Reading a Nanobody Interface with a CpXC Domain-Containing Protein

The target is a CpXC domain-containing protein from Coriobacteriia, and the binder is a nanobody.

Target sequence: MGLETKKILVCDRCGESVEVDGDAAEFELARSLPDWIRLEGGRALCPRCRERYELILARHRVEIDDYLNGRL

Starting binder sequence: QVQLQESGGGLVQAGGSLRLSCAASGSGFIFKRMGWYRQAPGKQRELVAHSILYGFLKYADSVKGRFTISRDNAKNTVYLQMNSLKPEDTAVYYCNALASRGGPIADEYWGQGTQVTVSS

Computed backbone of the complex, before any changes:
Amino acid sequence: MGLETKKILVCDRCGESVEVDGDAAEFELARSLPDWIRLEGGRALCPRCRERYELILARHRVEIDDYLNGRL
Amino acid sequence: QVQLQESGGGLVQAGGSLRLSCAASGSGFIFKRMGWYRQAPGKQRELVAHSILYGFLKYADSVKGRFTISRDNAKNTVYLQMNSLKPEDTAVYYCNALASRGGPIADEYWGQGTQVTVSS
């Protein structure tokens, strides 16, 4: 039995955090924390901040789609 | 390796002010969250305030309106301005940092602590 390092998943928007198993693979983290989302650049969002982020993405996708289909 | 160096503690009369500083060192680390915890004798360590990189601030209810956390991201330094100090604020104040080398998972680091004593 060796020393276990405390590992923490941090929401990059609000600072909410949760302790995670330092030995857990990414698949196991995704299964145990399915409502968290990982983003590019080593960022993550908690479930509450994820909801707002996804709303922003949805609006942006509509605008992109409108542009590509000649509606803008 | 990450190291945290606190400064600014000391003895002050009730109603007074102190400013704590914590400088983090560590090449190649991203300091996702930095903040302050405190521990009074016989009590559990409690959150005082924390600040995330380019983001929100959080305060314990007992310090809201009296304490202000701020952060200099270029220097990886966090500050705690403590105004209207009360004897109940007497504690060892610990700097805390959540730092990663580029992923979403951070390691937790603690400073050695700095004593704050508020006399009545």
């Amino acid at each position: 039995m060796g020393l276990e390092t405390k590992k923490i998943l941090v929401c990059d928007r609000c600072g909410e955090s949760v302790e995670v198993d330092g030995d857990a693979a990414e698949f196991e983290l995704a299964r145990s924390l399915p409502d968290w989302i990982r983003l590019e650049g080593g960022r993550a969002l908690c479930p509450r901040c994820r909801e707002r982020y996804e709303l922003i993405l949805a609006r942006h996708r509509v605008e992109i789609d409108d542009y590509l289909n000649g509606r803008l | 390796q990450v190291q945290l160096q606190e400064s600014g503690g000391g003895l002050v009369q009730a109603g007074g002010s102190l400013r704590l500083s914590c400088a983090a060192s560590g090449s190649g680390f991203i300091f996702k969250r930095m903040g302050w915890y405190r521990q009074a004798p016989g009590k559990q360590r409690e959150l005082v305030a924390h600040s995330i990189l380019y983001g929100f601030l959080k305060y314990a209810d007992s310090v809201k309106g009296r304490f202000t956390i701020s952060r200099d991201n270029a220097k990886n330094t966090v500050y705690l301005q403590m105004n209207s100090l009360k004897p109940e604020d007497t504690a060892v104040y610990y700097c805390n940092a959540l730092a990663s080398r580029g992923g979403p998972i951070a390691d937790e680091y603690w400073g050695q602590g700095t004593q704050v004593t508020v006399s009545s």

Every structure described here is a computer model, and every judgement of better or worse binding is a computed prediction, not a laboratory measurement.

1. The first variant carried a single edit in CDR3, A106V. In the parent sequence, the backbone of A106 hydrogen-bonded with the backbone of the target's I8, while its small side chain added little. The edit was predicted to be neutral, and the parent sequence stayed as it was. V106 kept the backbone hydrogen bond and laid its larger apolar side chain against I8 and V10. That extra hydrophobic contact probably suits the site, but it brought no predicted gain by itself.

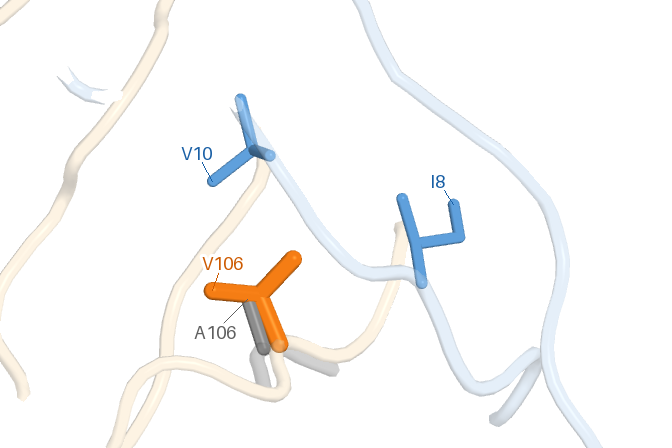
Close-up of A106V beside the target's I8 and V10, with the old side chain in gray, the new one in orange and the target's residues in blue. Each close-up shows one of several predicted models, with close polar atoms joined by dashes; some don't hold up in repeat predictions, and the text doesn't count them.

2. The next edit, K32T, fell in CDR1. K32 formed a salt bridge with the target's D12 and a hydrogen bond to the backbone of G42. The variant strongly underperformed the parent sequence in silico, so K32 was retained. The model gave no reliable placement for T32, so its contacts cannot be read. The likely reason is charge: threonine is neutral and shorter, and cannot form a salt bridge with D12.

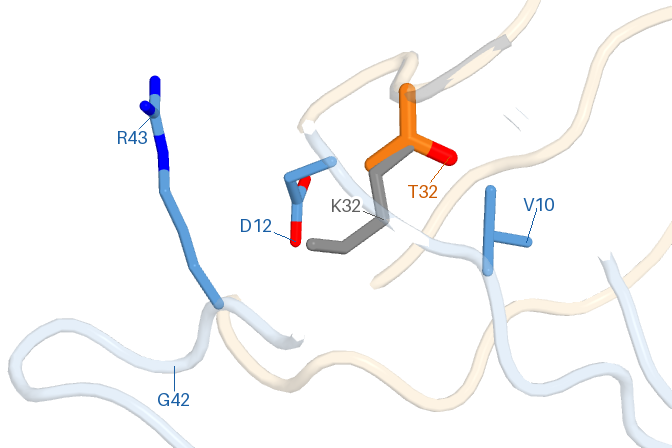
Close-up of K32T, with the target's V10, D12, G42 and R43.

3. In CDR2, the edit was I52T. I52 packed against the target's D12, R13 and C14. The variant outperformed the parent sequence in silico, and T52 was carried forward. T52 itself touched only C14, while the neighboring Y54 gained contact with D12. The new side chain made fewer contacts than the old one, so the contacts do not explain the improvement.

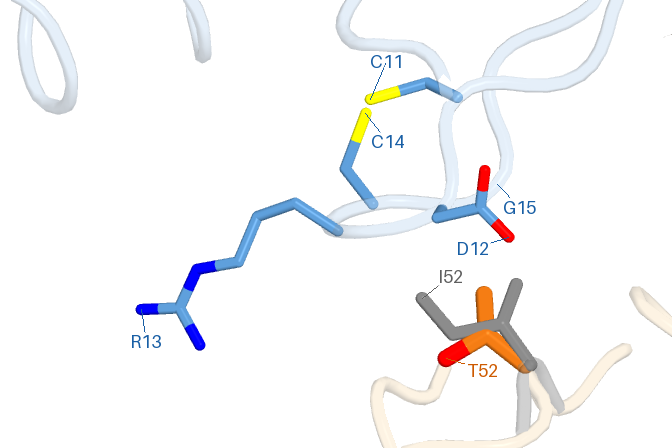
Close-up of I52T, with the target's C11, D12, R13, C14 and G15.

4. Three neighboring CDR3 edits came together: P104R, I105Y and A106V. P104 packed on the target's L9, R38 and G42; I105 sat among K7, L9, V20 and L29; A106 held its backbone hydrogen bond with I8. The variant was predicted to improve binding, and all three edits entered the parent sequence. R104 kept the old contacts, reached A44, and hydrogen-bonded to the backbone of L39 and R43. Y105 kept its apolar neighbors, added E26, and hydrogen-bonded to E26 and R38. V106 preserved the backbone bond and packed on I8. The added polar contacts probably helped, though the gain cannot be divided among the three edits.

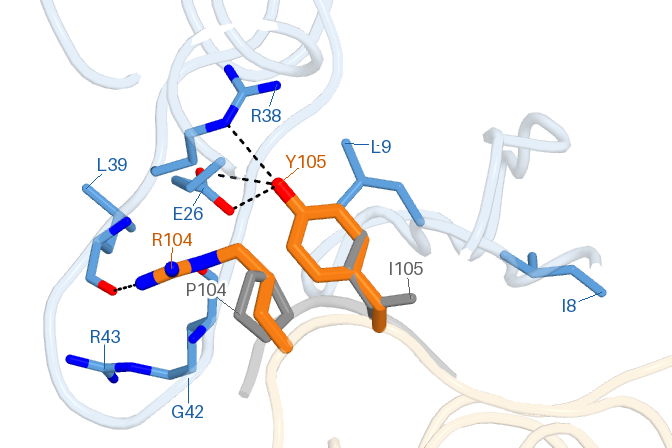
Close-up of P104R and I105Y, with the target's I8, L9, E26, R38, L39, G42 and R43.

5. The following variant tested one of those positions alone, with R104Q. R104 packed on the target's L9, R38, G42 and A44 and hydrogen-bonded to the backbone of L39 and R43. The edit was predicted to be strongly deleterious, and R104 stayed. Q104 still packed on R38 and G42 and hydrogen-bonded to R38, but lost its other contacts, including both backbone hydrogen bonds. Glutamine is shorter than arginine, which probably left it unable to span the same surface.

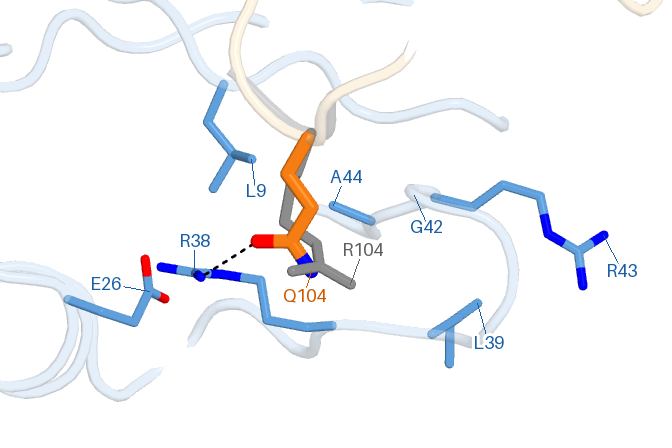
Close-up of R104Q, with the target's L9, E26, R38, L39, G42, R43 and A44.

6. Y54T changed a CDR2 residue whose aromatic side chain packed on the target's D12. The variant was predicted to bind about as well as the parent sequence, which was left unchanged. T54 made only glancing contact with D12 and R13. Losing a large aromatic ring at no predicted cost suggests that Y54 contributed little here.

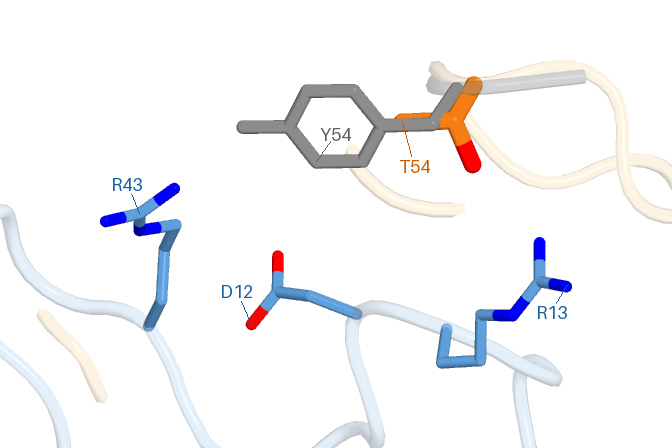
Close-up of Y54T, with the target's D12, R13 and R43.

7. K32G returned to CDR1. In the parent sequence, K32 packed on the target's D12, formed a salt bridge with it, and hydrogen-bonded to the backbone of G42. Removing the side chain was predicted to destabilize the complex severely, and K32 was kept. The variant had no dependable pose from which to read new contacts. Glycine has no side chain to supply the positive charge, which fits the result for K32T.

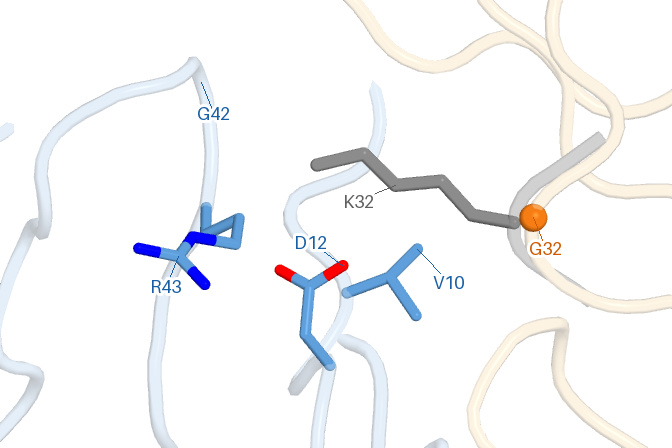
Close-up of K32G, with the variant laid onto the earlier design's pose beside the target's V10, D12, G42 and R43.

8. This variant combined F56L in CDR2 with V106F and D107E in CDR3. F56 packed on the target's R13; V106 paired with I8 through its backbone and packed on it; D107 packed on K7 and formed a salt bridge with it. The modelled interface deteriorated greatly, and none of the edits was adopted. No trustworthy pose emerged for the new residues. The bulk of F106 may have been a problem, but the three edits were not separated.

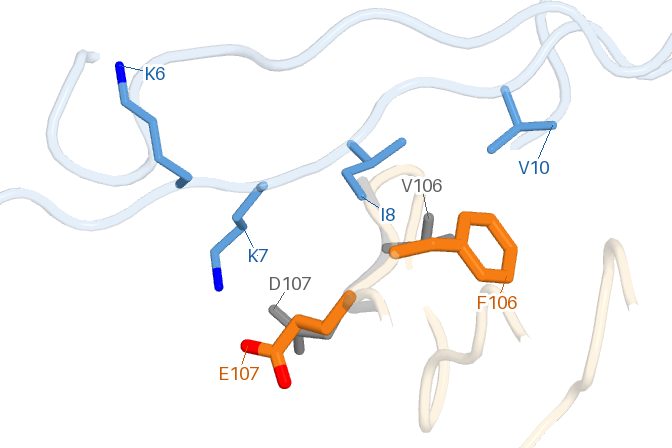
Close-up of V106F and D107E, with the target's K6, K7, I8 and V10.

9. V106D placed a charged side chain where V106 had packed on the target's I8, alongside the backbone hydrogen bond between the two residues. It was predicted to impair binding greatly, so V106 remained. The pose was too uncertain to show what D106 touched. A negative charge is poorly matched to an apolar neighbor such as I8, which probably accounts for the loss.

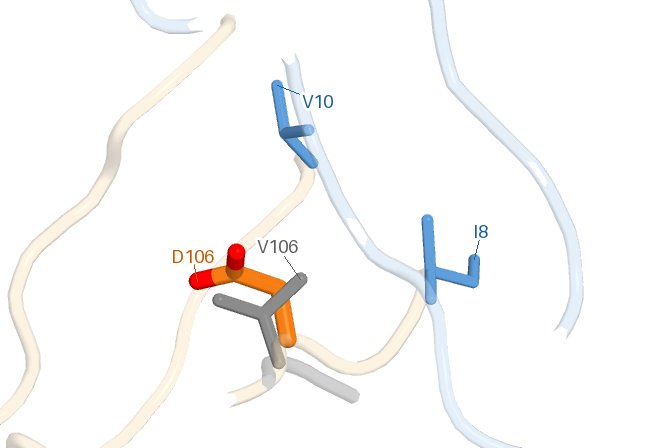
Close-up of V106D, with the target's I8 and V10.

10. Three CDR3 edits were combined: L98R, R104Y and D107E. L98 packed on the target's I8 and V10; R104 spanned L9, R38, G42 and A44, with hydrogen bonds to the backbone of L39 and R43; D107 made its salt bridge with K7. The variant underperformed in silico, and the parent sequence stood. R98 still packed on I8 and V10 and gained a hydrogen bond to S17, while the binder's R33 lost its own bond to S17. Y104 kept the hydrogen bond to the backbone of L39 but not the one to R43, and E107 merely grazed K6. The lost salt bridge with K7 may have contributed, but no single edit can be blamed.

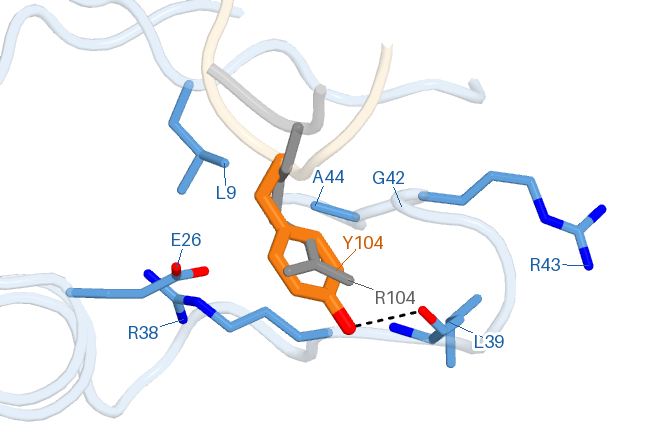
Close-up of R104Y, with the target's L9, E26, R38, L39, G42, R43 and A44.

11. Y54K put a positive charge in CDR2 in place of the tyrosine that packed on the target's D12. Its predicted effect was neutral, and Y54 stayed. K54 found no lasting contact with the target, and K32 no longer packed on D12. Opposite charge alone evidently did not secure a contact with D12 in the model.

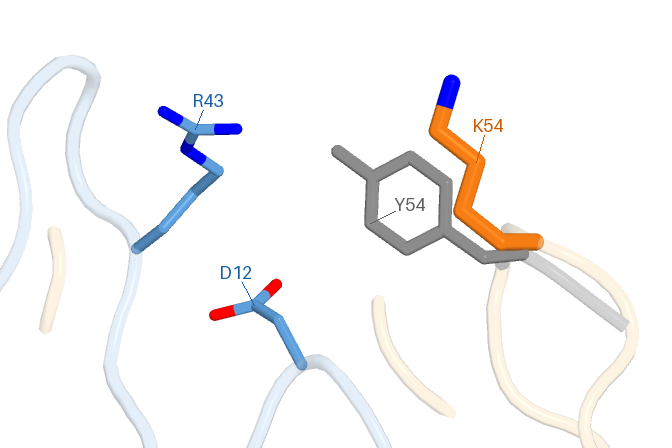
Close-up of Y54K, with the target's D12 and R43.

12. G103Q, R104Q and V106I were introduced together in CDR3. G103 only grazed the target's G42; R104 made its broad contacts and its hydrogen bonds to the backbone of L39 and R43; V106 paired with I8 and packed on it. The combination was predicted to be highly deleterious, and all three parent residues were retained. The new side chains could not be placed with confidence. R104Q had been harmful alone and probably was again, but the effects of G103Q and V106I remain unknown.

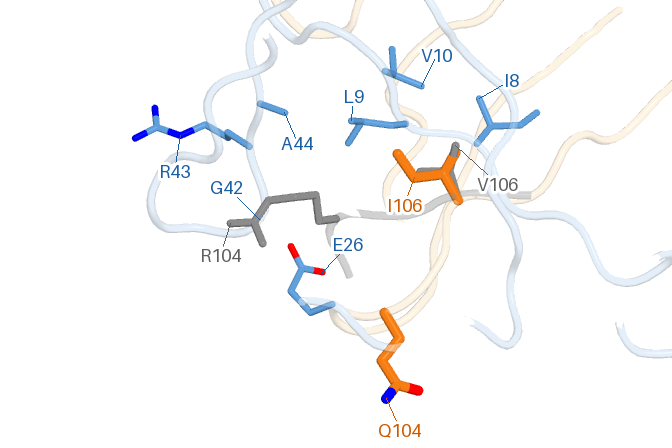
Close-up of R104Q and V106I, with the variant laid onto the earlier design's pose beside the target's I8, L9, V10, E26, G42, R43 and A44.

13. Y54V replaced the CDR2 tyrosine, which packed on the target's D12, with a small apolar residue. The edit was predicted to be beneficial, and V54 joined the parent sequence. V54 packed on R13 instead of D12. Nearby, T52 gained packing on R13 and a hydrogen bond to its backbone, and V106 also reached V10. The smaller side chain may have allowed T52 its closer approach to R13.

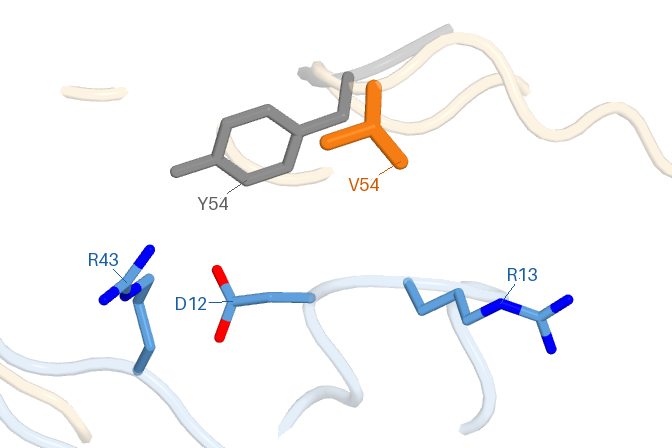
Close-up of Y54V, with the target's D12, R13 and R43.

14. F56I exchanged one apolar CDR2 side chain for another. F56 packed on the target's R13 and C14. The variant was predicted to perform on a par with the parent sequence, and F56 was kept. I56 packed on the same two residues, so an aromatic ring does not seem essential here.

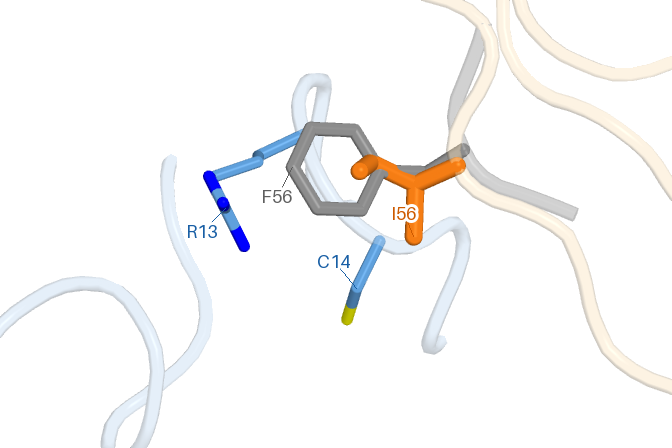
Close-up of F56I, with the target's R13 and C14.

15. One edit in each CDR made up this variant: R33Q, T52I and L98I. R33 packed on the target's G15 and hydrogen-bonded to its backbone and to S17; T52 packed on R13 and C14 and hydrogen-bonded to the backbone of R13; L98 packed on I8 and V10. The complex was predicted to be strongly destabilized, and no edit was carried forward. The new contacts could not be resolved. Isoleucine cannot make the side-chain hydrogen bond that T52 made, but the share of each edit is unknown.

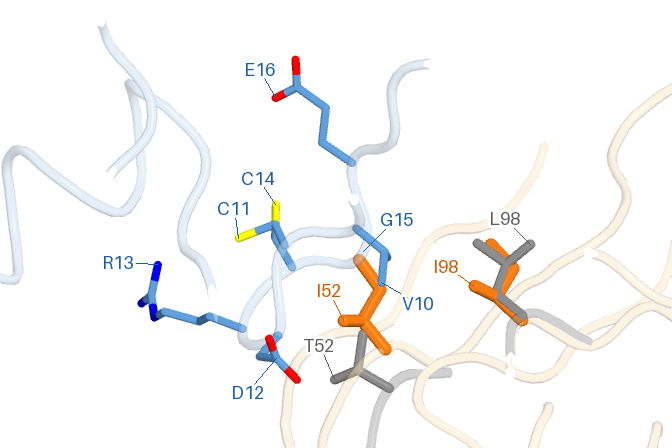
Close-up of T52I and L98I, with the variant laid onto the earlier design's pose beside the target's V10, C11, D12, R13, C14, G15 and E16.

16. V106D was modelled again, now with V54 in the parent sequence. V106 paired with the target's I8 through its backbone and packed on both I8 and V10. The variant again fell far below the parent sequence in silico, and V106 was retained. D106 had no reliable pose. As before, a charged side chain probably suits this apolar pair badly.

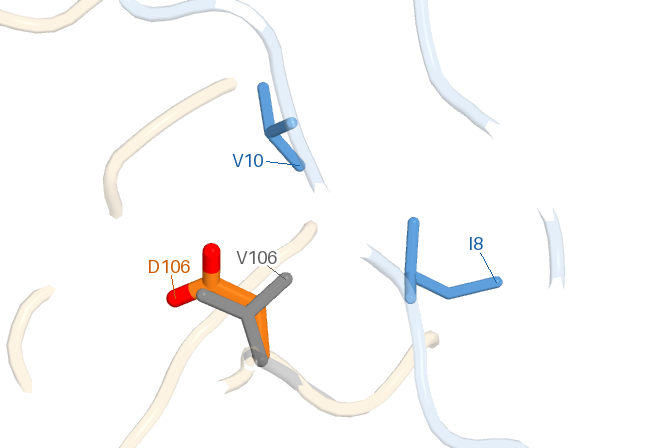
Close-up of V106D in the later parent sequence, with the target's I8 and V10.

The best design overall was therefore the parent sequence set by Y54V, which carries I52T, Y54V, P104R, I105Y and A106V. It is predicted to bind far better than the starting sequence, though its modelled interface is only moderately confident.

Final binder sequence: QVQLQESGGGLVQAGGSLRLSCAASGSGFIFKRMGWYRQAPGKQRELVAHSTLVGFLKYADSVKGRFTISRDNAKNTVYLQMNSLKPEDTAVYYCNALASRGGRYVDEYWGQGTQVTVSS

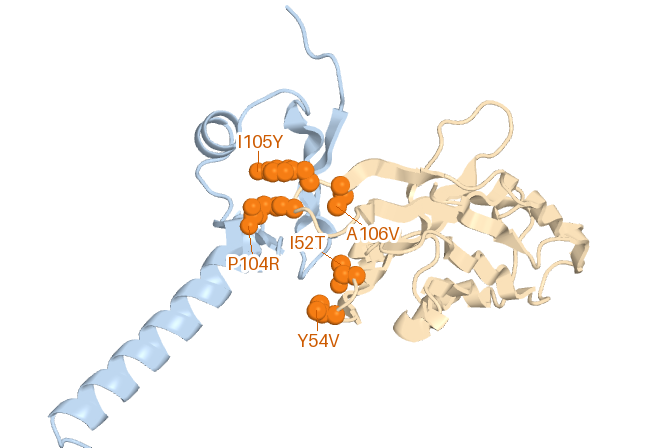
The whole final complex, with the target in pale blue, the binder in pale orange and the side chains that differ from the start as orange spheres.

The predictions favor a binder that meets this target with well-placed charge around a apolar center. Position 32 needs a positive side chain for D12; both neutral replacements were strongly unfavorable. At 104, a long arginine that reaches the backbone of L39 and R43 is favored, and glutamine is clearly not. Tyrosine at 105 combines apolar packing with hydrogen bonds to E26 and R38, but was never tested alone.

Position 106 favors a modest apolar residue against I8 and V10, and aspartate should be avoided. Phenylalanine and isoleucine there appeared only in poor combinations, so they remain doubtful. L98 packs on the same two target residues, and D107 pairs with K7; their replacements also fared badly only in company, as did that of R33, which holds G15 and S17.

In CDR2, threonine suits 52 and a small apolar valine suits 54, where threonine and lysine gave no gain over tyrosine. Position 56 accepts either phenylalanine or isoleucine against R13 and C14.